The target is a bacterial HMA domain-containing protein, or possibly one domain of it: MSQIQVVNIKCGGCEKNITESLVKSGLQDVRIDVSTQTVSFEGSVETAEKILTKMGYPKAGTPEAKKLSKKAKSFVSCAIGRIK

The starting design is a 75-residue minibinder: SIEYVKRRTVNLLRRMGRMLDENPDIDSNLMKYIVERLGMIAEMAGAARTERDYRRVLNELIRVAERAGVDTRPQ

Folding the sequences together gives this model.
Amino acid sequence: MSQIQVVNIKCGGCEKNITESLVKSGLQDVRIDVSTQTVSFEGSVETAEKILTKMGYPKAGTPEAKKLSKKAKSFVSCAIGRIK
Amino acid sequence: SIEYVKRRTVNLLRRMGRMLDENPDIDSNLMKYIVERLGMIAEMAGAARTERDYRRVLNELIRVAERAGVDTRPQ
């Protein structure tokens, strides 16, 4: 079981969209804890990190975690999850 | 229908996402506007239940997309 702590997760729509994207890429046992901003899974950490960053959930402590563009992307991802 | 409105909204959200990916150097005041409005849109999407609710979400997204220069036409 691998874990990545990220930023920008706010809601259940985020969880749904993140889970769908990671599973589609071949990751298994995906779990998301909003209170700790932690994504857990079985599979490639590199693949998960790239997908999460592109969706607007970069790893905590990286330069991407401070970018407004990633925050905007996280809201796009969240809204899609809530509508679908 | 609700399904049409939802599909159109998701397609426009994806266009907004692509614009953000392709334009890392957006004017900072415009980017702050986009962040604020998309946050509101995400909240509205979570509260939406009726077709009218989803049309309100779509209409807000259209306004944001137009300000950002994103094509808002249906597919």

The site is a largely hydrophobic helical stretch of the target, from Leu68 to Ile83, with lysines and Arg82 in and around it. Binder helices 1 and 2 lie against this stretch. All structures and outcomes here are computed: each verdict comes from a prediction of the interface, with no laboratory measurement.

## Mutant 1

What do L13W and M31V do to the starting design?

Result: The modelled interface deteriorates sharply. In helix 1, Trp13 keeps leucine's contacts with target Val76, Ala79 and Ile80 and adds Ile83. In helix 2, however, position 31 loses target Ser69, Leu38 loses Ala72, and Ala42 loses Cys78 and Ala79. The bulky ring may push that helix away.

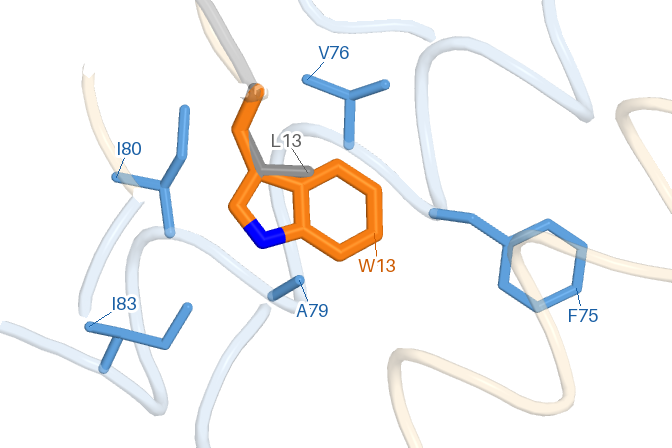
L13W beside target Phe75, Val76, Ala79, Ile80 and Ile83, with the old side chain gray, the new one orange and target residues blue. Only one of the repeated predictions is pictured each time, with dashes for its possible hydrogen bonds; a bond that most other predictions lack is treated as absent in the text.

## Mutant 2

How does the starting design respond to T9I and A42S?

Result: The modelled interface is essentially unchanged, so the starting design remains the current lead. Ile9 in helix 1 touches target Ile83 as threonine does, and binder Tyr54 joins it. In helix 2, Ser42 adds a hydrogen bond to target Arg82 but gives up Cys78 and Ala79, possibly an even trade.

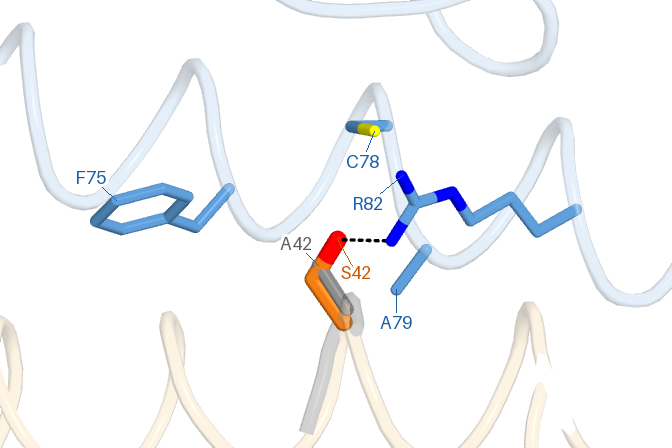
A42S with target Phe75, Cys78, Ala79 and Arg82.

## Mutant 3

What follows from T9W and G46D?

Result: The modelled interface deteriorates severely. Beforehand, binder Thr9 rests against target Ile83 and Gly46 of helix 2 grazes Arg82. The mutant cannot be placed reliably, so no contacts explain the loss or show which substitution causes it.

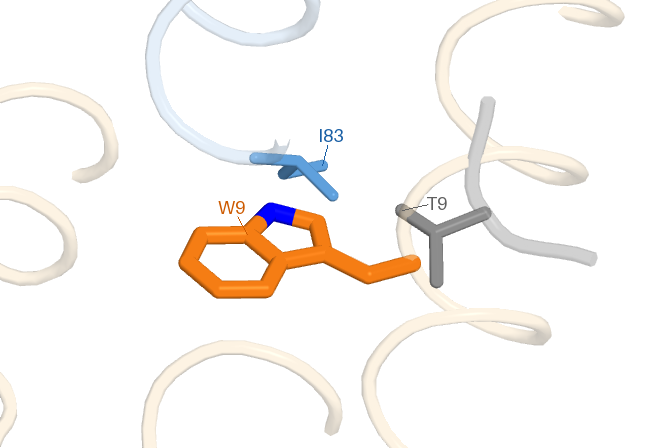
T9W with target Ile83.

## Mutant 4

What happens when G39E accompanies A42S?

Result: The modelled interface improves, and this mutant becomes the current lead. Glu39 in helix 2 lies against target Phe75, which glycine hardly reaches, while binder Leu38 shifts from Phe75 to Val76. Binder Ser42 retains alanine's contacts with target Cys78 and Ala79 and its backbone hydrogen bond to Arg82. Glutamate's methylene groups may help by covering the aromatic ring, though neither substitution is tested alone.

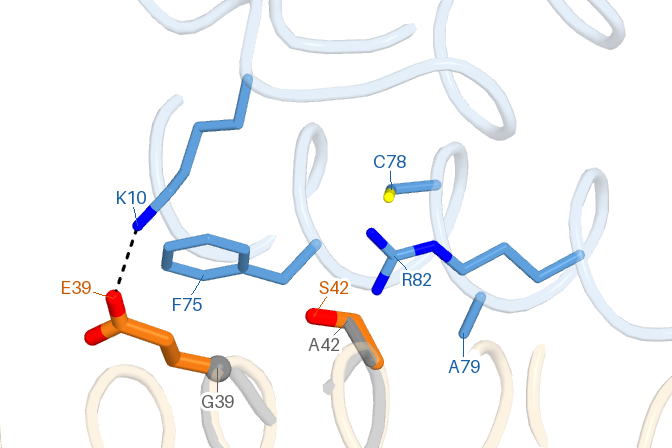
A42S and G39E with target Lys10, Phe75, Cys78, Ala79 and Arg82.

## Mutant 5

How does the current lead fare with D21E and Y54V?

Result: The modelled interface deteriorates. Asp21 in helix 1 forms salt bridges with target Lys54 and Lys73 and nestles against the latter, whereas Glu21 keeps only the Lys73 bridge. Position 54 in helix 3 only brushes target Ile83 either way. The shorter acid may fit these lysines better, and new contacts from binder Lys6 and Ala45 do not compensate.

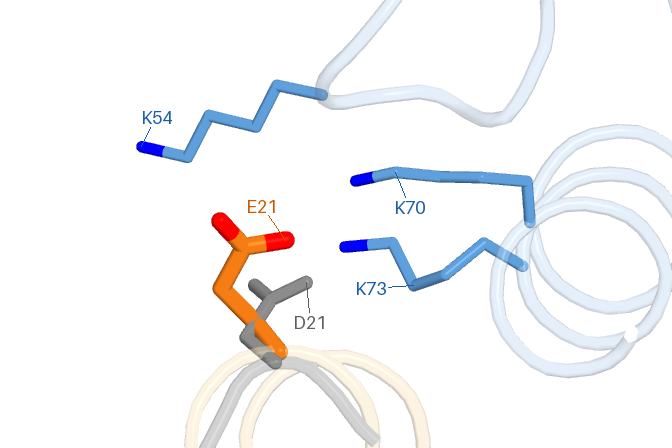
D21E with target Lys54, Lys70 and Lys73.

## Mutant 6

What is the effect of E39D and V57I?

Result: The modelled interface holds steady, and neither substitution is kept. Binder Asp39 stays on target Phe75 and gains a salt bridge to Lys10, as does binder Glu43. Position 57 in helix 3 remains at the fringe of target Ile83. Salt bridges that compete with water may add little.

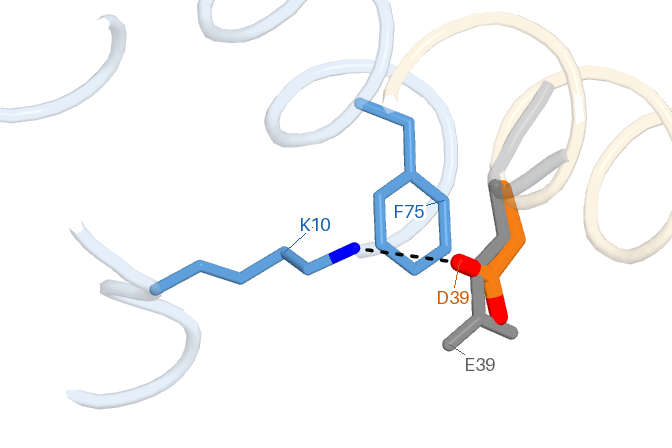
E39D with target Lys10 and Phe75.

## Mutant 7

What comes of pairing L13M with M31I?

Result: With this pair the modelled interface deteriorates. Binder Met13 still meets target Val76, Ala79 and Ile80, and Ile31 still meets Leu68 and Ser69. Nearby, binder Leu38 loses target Val76, and Ser42 exchanges its Cys78 contact for another hydrogen bond to Arg82. Both substitutions remain hydrophobic, which suggests that shape matters too.

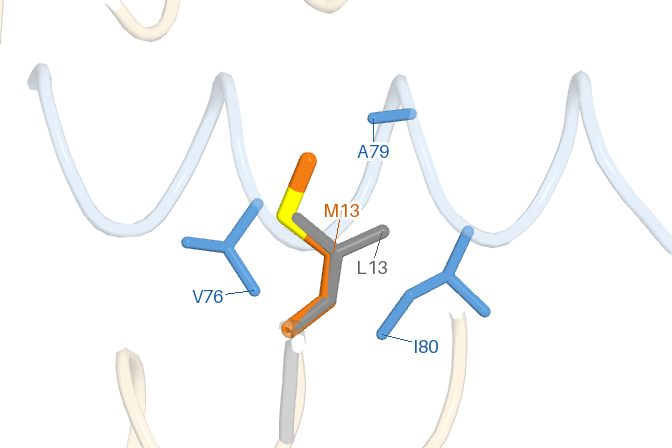
L13M with target Val76, Ala79 and Ile80, the old binder laid onto the new pose.

## Mutant 8

How do L13D and G46W affect the current lead?

Result: The modelled interface deteriorates greatly, and the prediction finds no dependable arrangement. Aspartate would put a charge where binder Leu13 covers nonpolar target Val76, Ala79 and Ile80, probably at a high cost. Tryptophan in place of binder Gly46, near target Arg82, could also contribute.

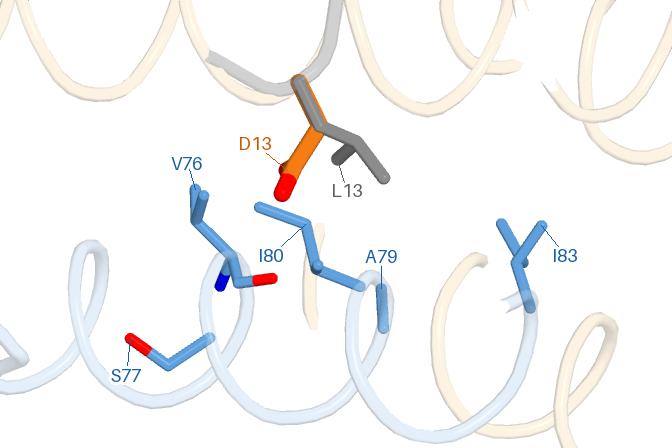
L13D with target Val76, Ser77, Ala79, Ile80 and Ile83, the mutant laid onto the earlier design's pose.

## Mutant 9

What do T9I and D27E do together?

Result: They improve the modelled interface and are carried into the current lead. Binder Ile9 keeps threonine's contact with target Ile83, and binder Tyr54 gains one. Loop position 27 has no consistent partner before or after. A more hydrophobic setting for Ile83 may help, but T9I brings no gain alongside A42S in mutant 2, so the credit is uncertain.

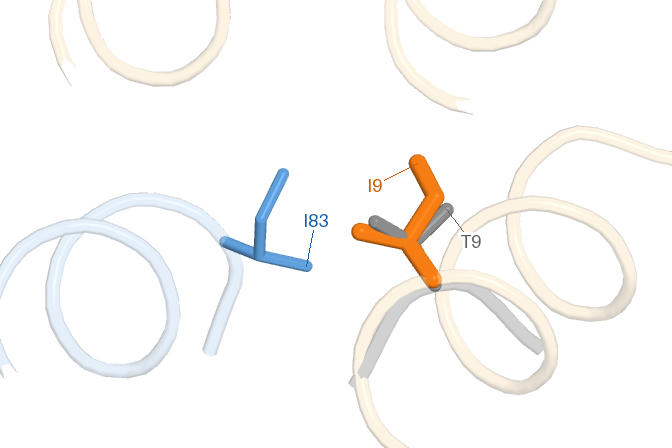
T9I with target Ile83.

## Mutant 10

What happens with G17D and I26D?

Result: The modelled interface improves, making this the current lead. Gly17 in helix 1 scarcely reaches target Lys73 and Val76, while Asp17 forms a salt bridge with Lys73. In the binder's loop, position 26 goes from no steady contact to skimming target Leu68, Asp25 pairs with Lys67, and the Pro24 backbone hydrogen-bonds to Ser69. Binder Lys6 also bonds to the backbone of target Ile83. Added acids plausibly suit this lysine-rich surface.

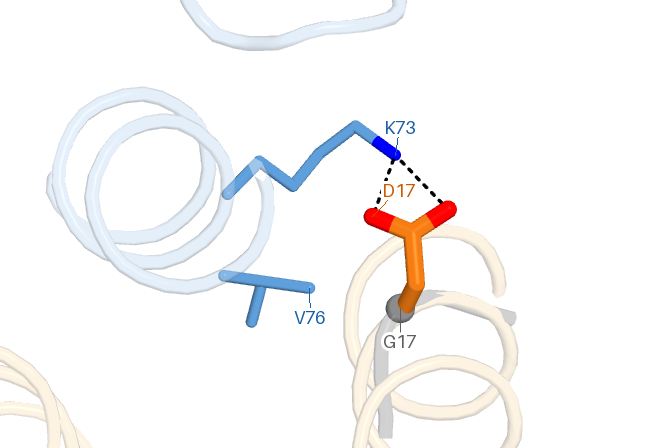
G17D with target Lys73 and Val76.

## Mutant 11

What if D17G and E39G restore two original glycines?

Result: The modelled interface changes little, and the current lead stands. Binder position 17 loses its salt bridge to target Lys73, and position 39 loses its bridge to Lys10 and most contact with Phe75. Meanwhile binder Asp21 pairs with target Lys54 and Leu38 returns to Phe75, perhaps compensating. Neither removed acid appears essential here.

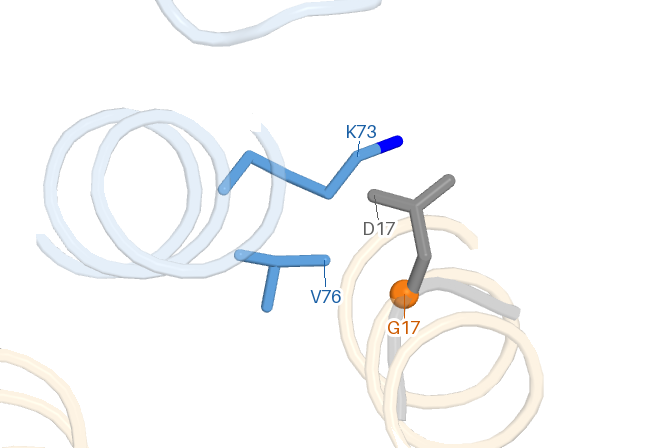
D17G with target Lys73 and Val76.

## Mutant 12

Where do L20F and A45G leave the design?

Result: The modelled interface stays about level, so neither is adopted. Phe20 in helix 1 adds target Val76 to leucine's contacts with Ala72 and Lys73. Gly45 in helix 2 gives up alanine's packing against target Ala79 and Ile83, and binder Ile9 and Val10 lose Ile83 too. Gains and losses may cancel.

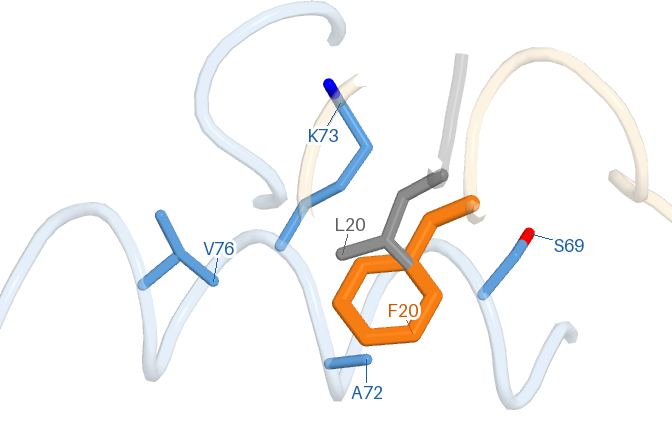
L20F with target Ser69, Ala72, Lys73 and Val76.

## Mutant 13

How does a mutant carrying L13I and L20H compare?

Result: Its modelled interface deteriorates. Binder Ile13 holds target Val76 and Ile80 but loses Ala79, as does binder Ala45. His20 keeps leucine's contacts with target Ala72 and Lys73. Isoleucine's branching near the backbone may fit poorly, or the more polar histidine may be responsible.

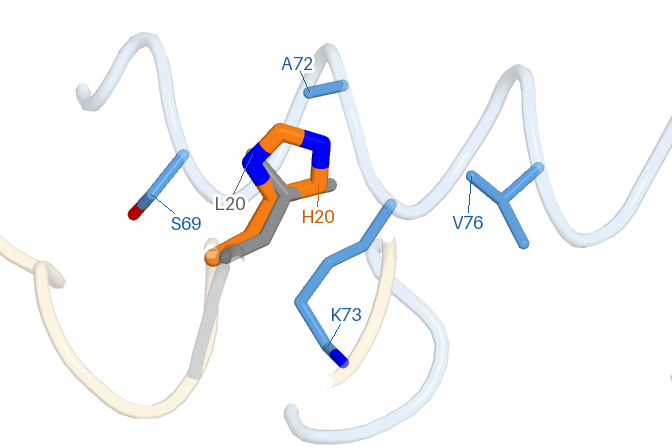
L20H with target Ser69, Ala72, Lys73 and Val76.

## Mutant 14

What do two tryptophans, E39W and S42W, bring?

Result: The modelled interface is much the same, and the current lead stays. Binder Trp39 keeps target Phe75 but forfeits the Lys10 salt bridge. Trp42 retains serine's contacts, spreads over target Lys10, Phe75 and Arg82, and hydrogen-bonds to the Gly12 backbone. This edge seems to have room for bulk without rewarding it.

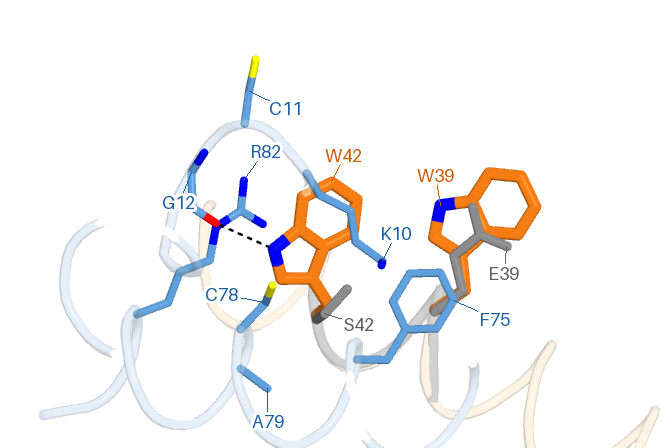
S42W and E39W with target Lys10, Cys11, Gly12, Phe75, Cys78, Ala79 and Arg82.

## Mutant 15

What is the outcome of L20F with E39Q?

Result: No clear change appears in the modelled interface, and neither is retained. Binder Phe20 again reaches target Val76, while binder Leu38 loses it. Gln39 preserves the contact with target Phe75 without the Lys10 salt bridge, further suggesting that this charge is optional.

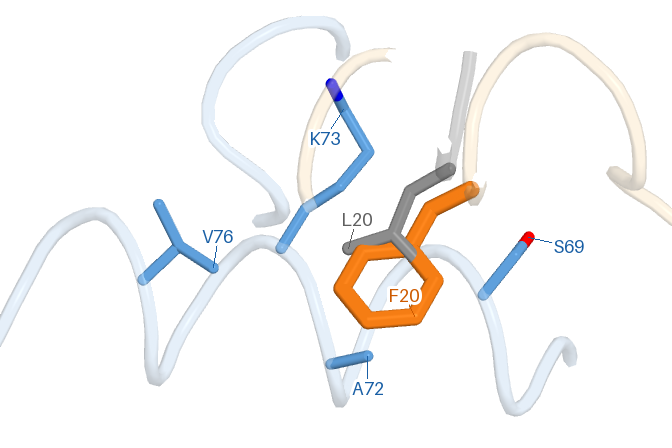
L20F with target Ser69, Ala72, Lys73 and Val76.

## Mutant 16

How do K32M and L38A, both in helix 2, play out?

Result: They leave the modelled interface roughly as it is and are not kept. Binder Met32 has less contact with target Leu68 than lysine does. Ala38 touches target Phe75 instead of leucine's Ala72 and Val76. Neighboring binder residues still cover those two, which may explain the tolerance.

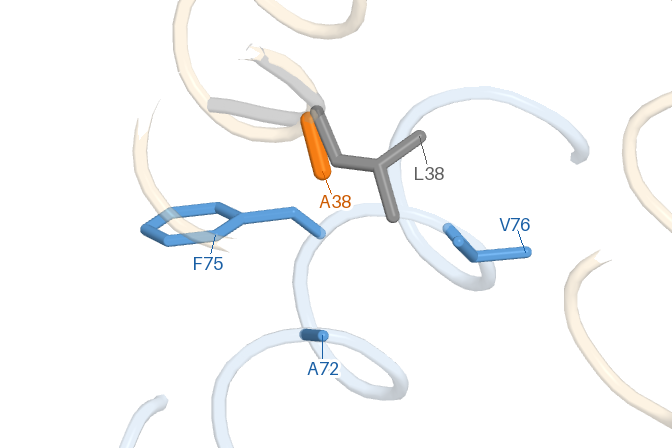
L38A with target Ala72, Phe75 and Val76.

## Mutant 17

What follows from R14K and P24E?

Result: The modelled interface neither improves nor deteriorates appreciably, so the current lead remains. Arg14 in helix 1 sits near the like-charged target Lys84, whereas Lys14 merely grazes Ile80. In the loop, Glu24 keeps the backbone bond to target Ser69 and adds a salt bridge to Lys67. These contacts look favorable and do not explain the absence of a gain.

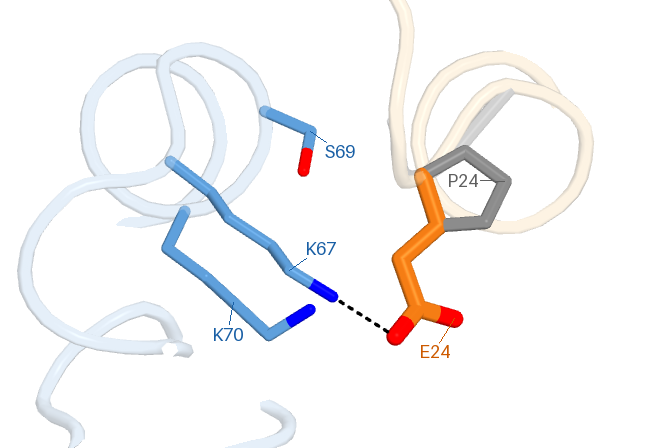
P24E with target Lys67, Ser69 and Lys70.

## Mutant 18

What happens when L20F is combined with G46M?

Result: The modelled interface is about the same, and neither is carried forward. Binder Phe20 adds target Val76. Where glycine hardly reaches target Arg82, Met46 lies against it and Gly13, with a backbone hydrogen bond to Arg82. Contacts lost by binder Lys6, Lys32 and Leu38 may offset this.

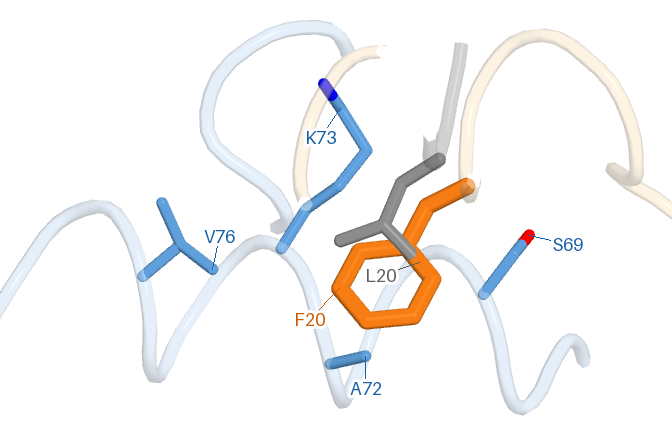
L20F with target Ser69, Ala72, Lys73 and Val76.

## The design and its target

The best design is mutant 10, whose modelled interface is confidently predicted and greatly improved over the start. It carries T9I, G17D, I26D, D27E, G39E and A42S: SIEYVKRRIVNLLRRMDRMLDENPDDESNLMKYIVERLEMISEMAGAARTERDYRRVLNELIRVAERAGVDTRPQ

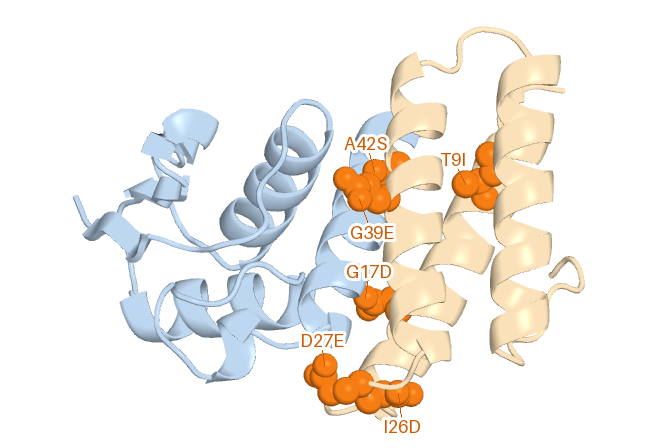
The final complex, with the target pale blue, the binder pale orange and side chains that differ from the start as orange spheres.

The predictions favor a hydrophobic face fitted along the target helix. At its center is binder Leu13, against target Val76, Ala79 and Ile80. Every mutant replacing it fares worse, although each also has a second substitution. Binder Ile9, Val10, Ala45 and Tyr54 surround target Ile83, while nonpolar Leu20, Met31 and Val35 cover the region of target Leu68, Ala72 and Phe75.

Around this face, the predictions favor acids near the target's lysines: binder Asp17 and Asp21 by Lys73, and an acidic loop at positions 25 to 27 near Lys67. Individual salt bridges can be dispensable, and binder positions 39 and 42 accept both small and large side chains.

The predictions argue most against charge, bulk or altered shape at binder position 13. Less certainly, they disfavor Trp9, His20, Glu21, valine or isoleucine at 31, aspartate or tryptophan at 46, and Val54. They favor preserving the binder's central fit over simply adding contacts at its edge.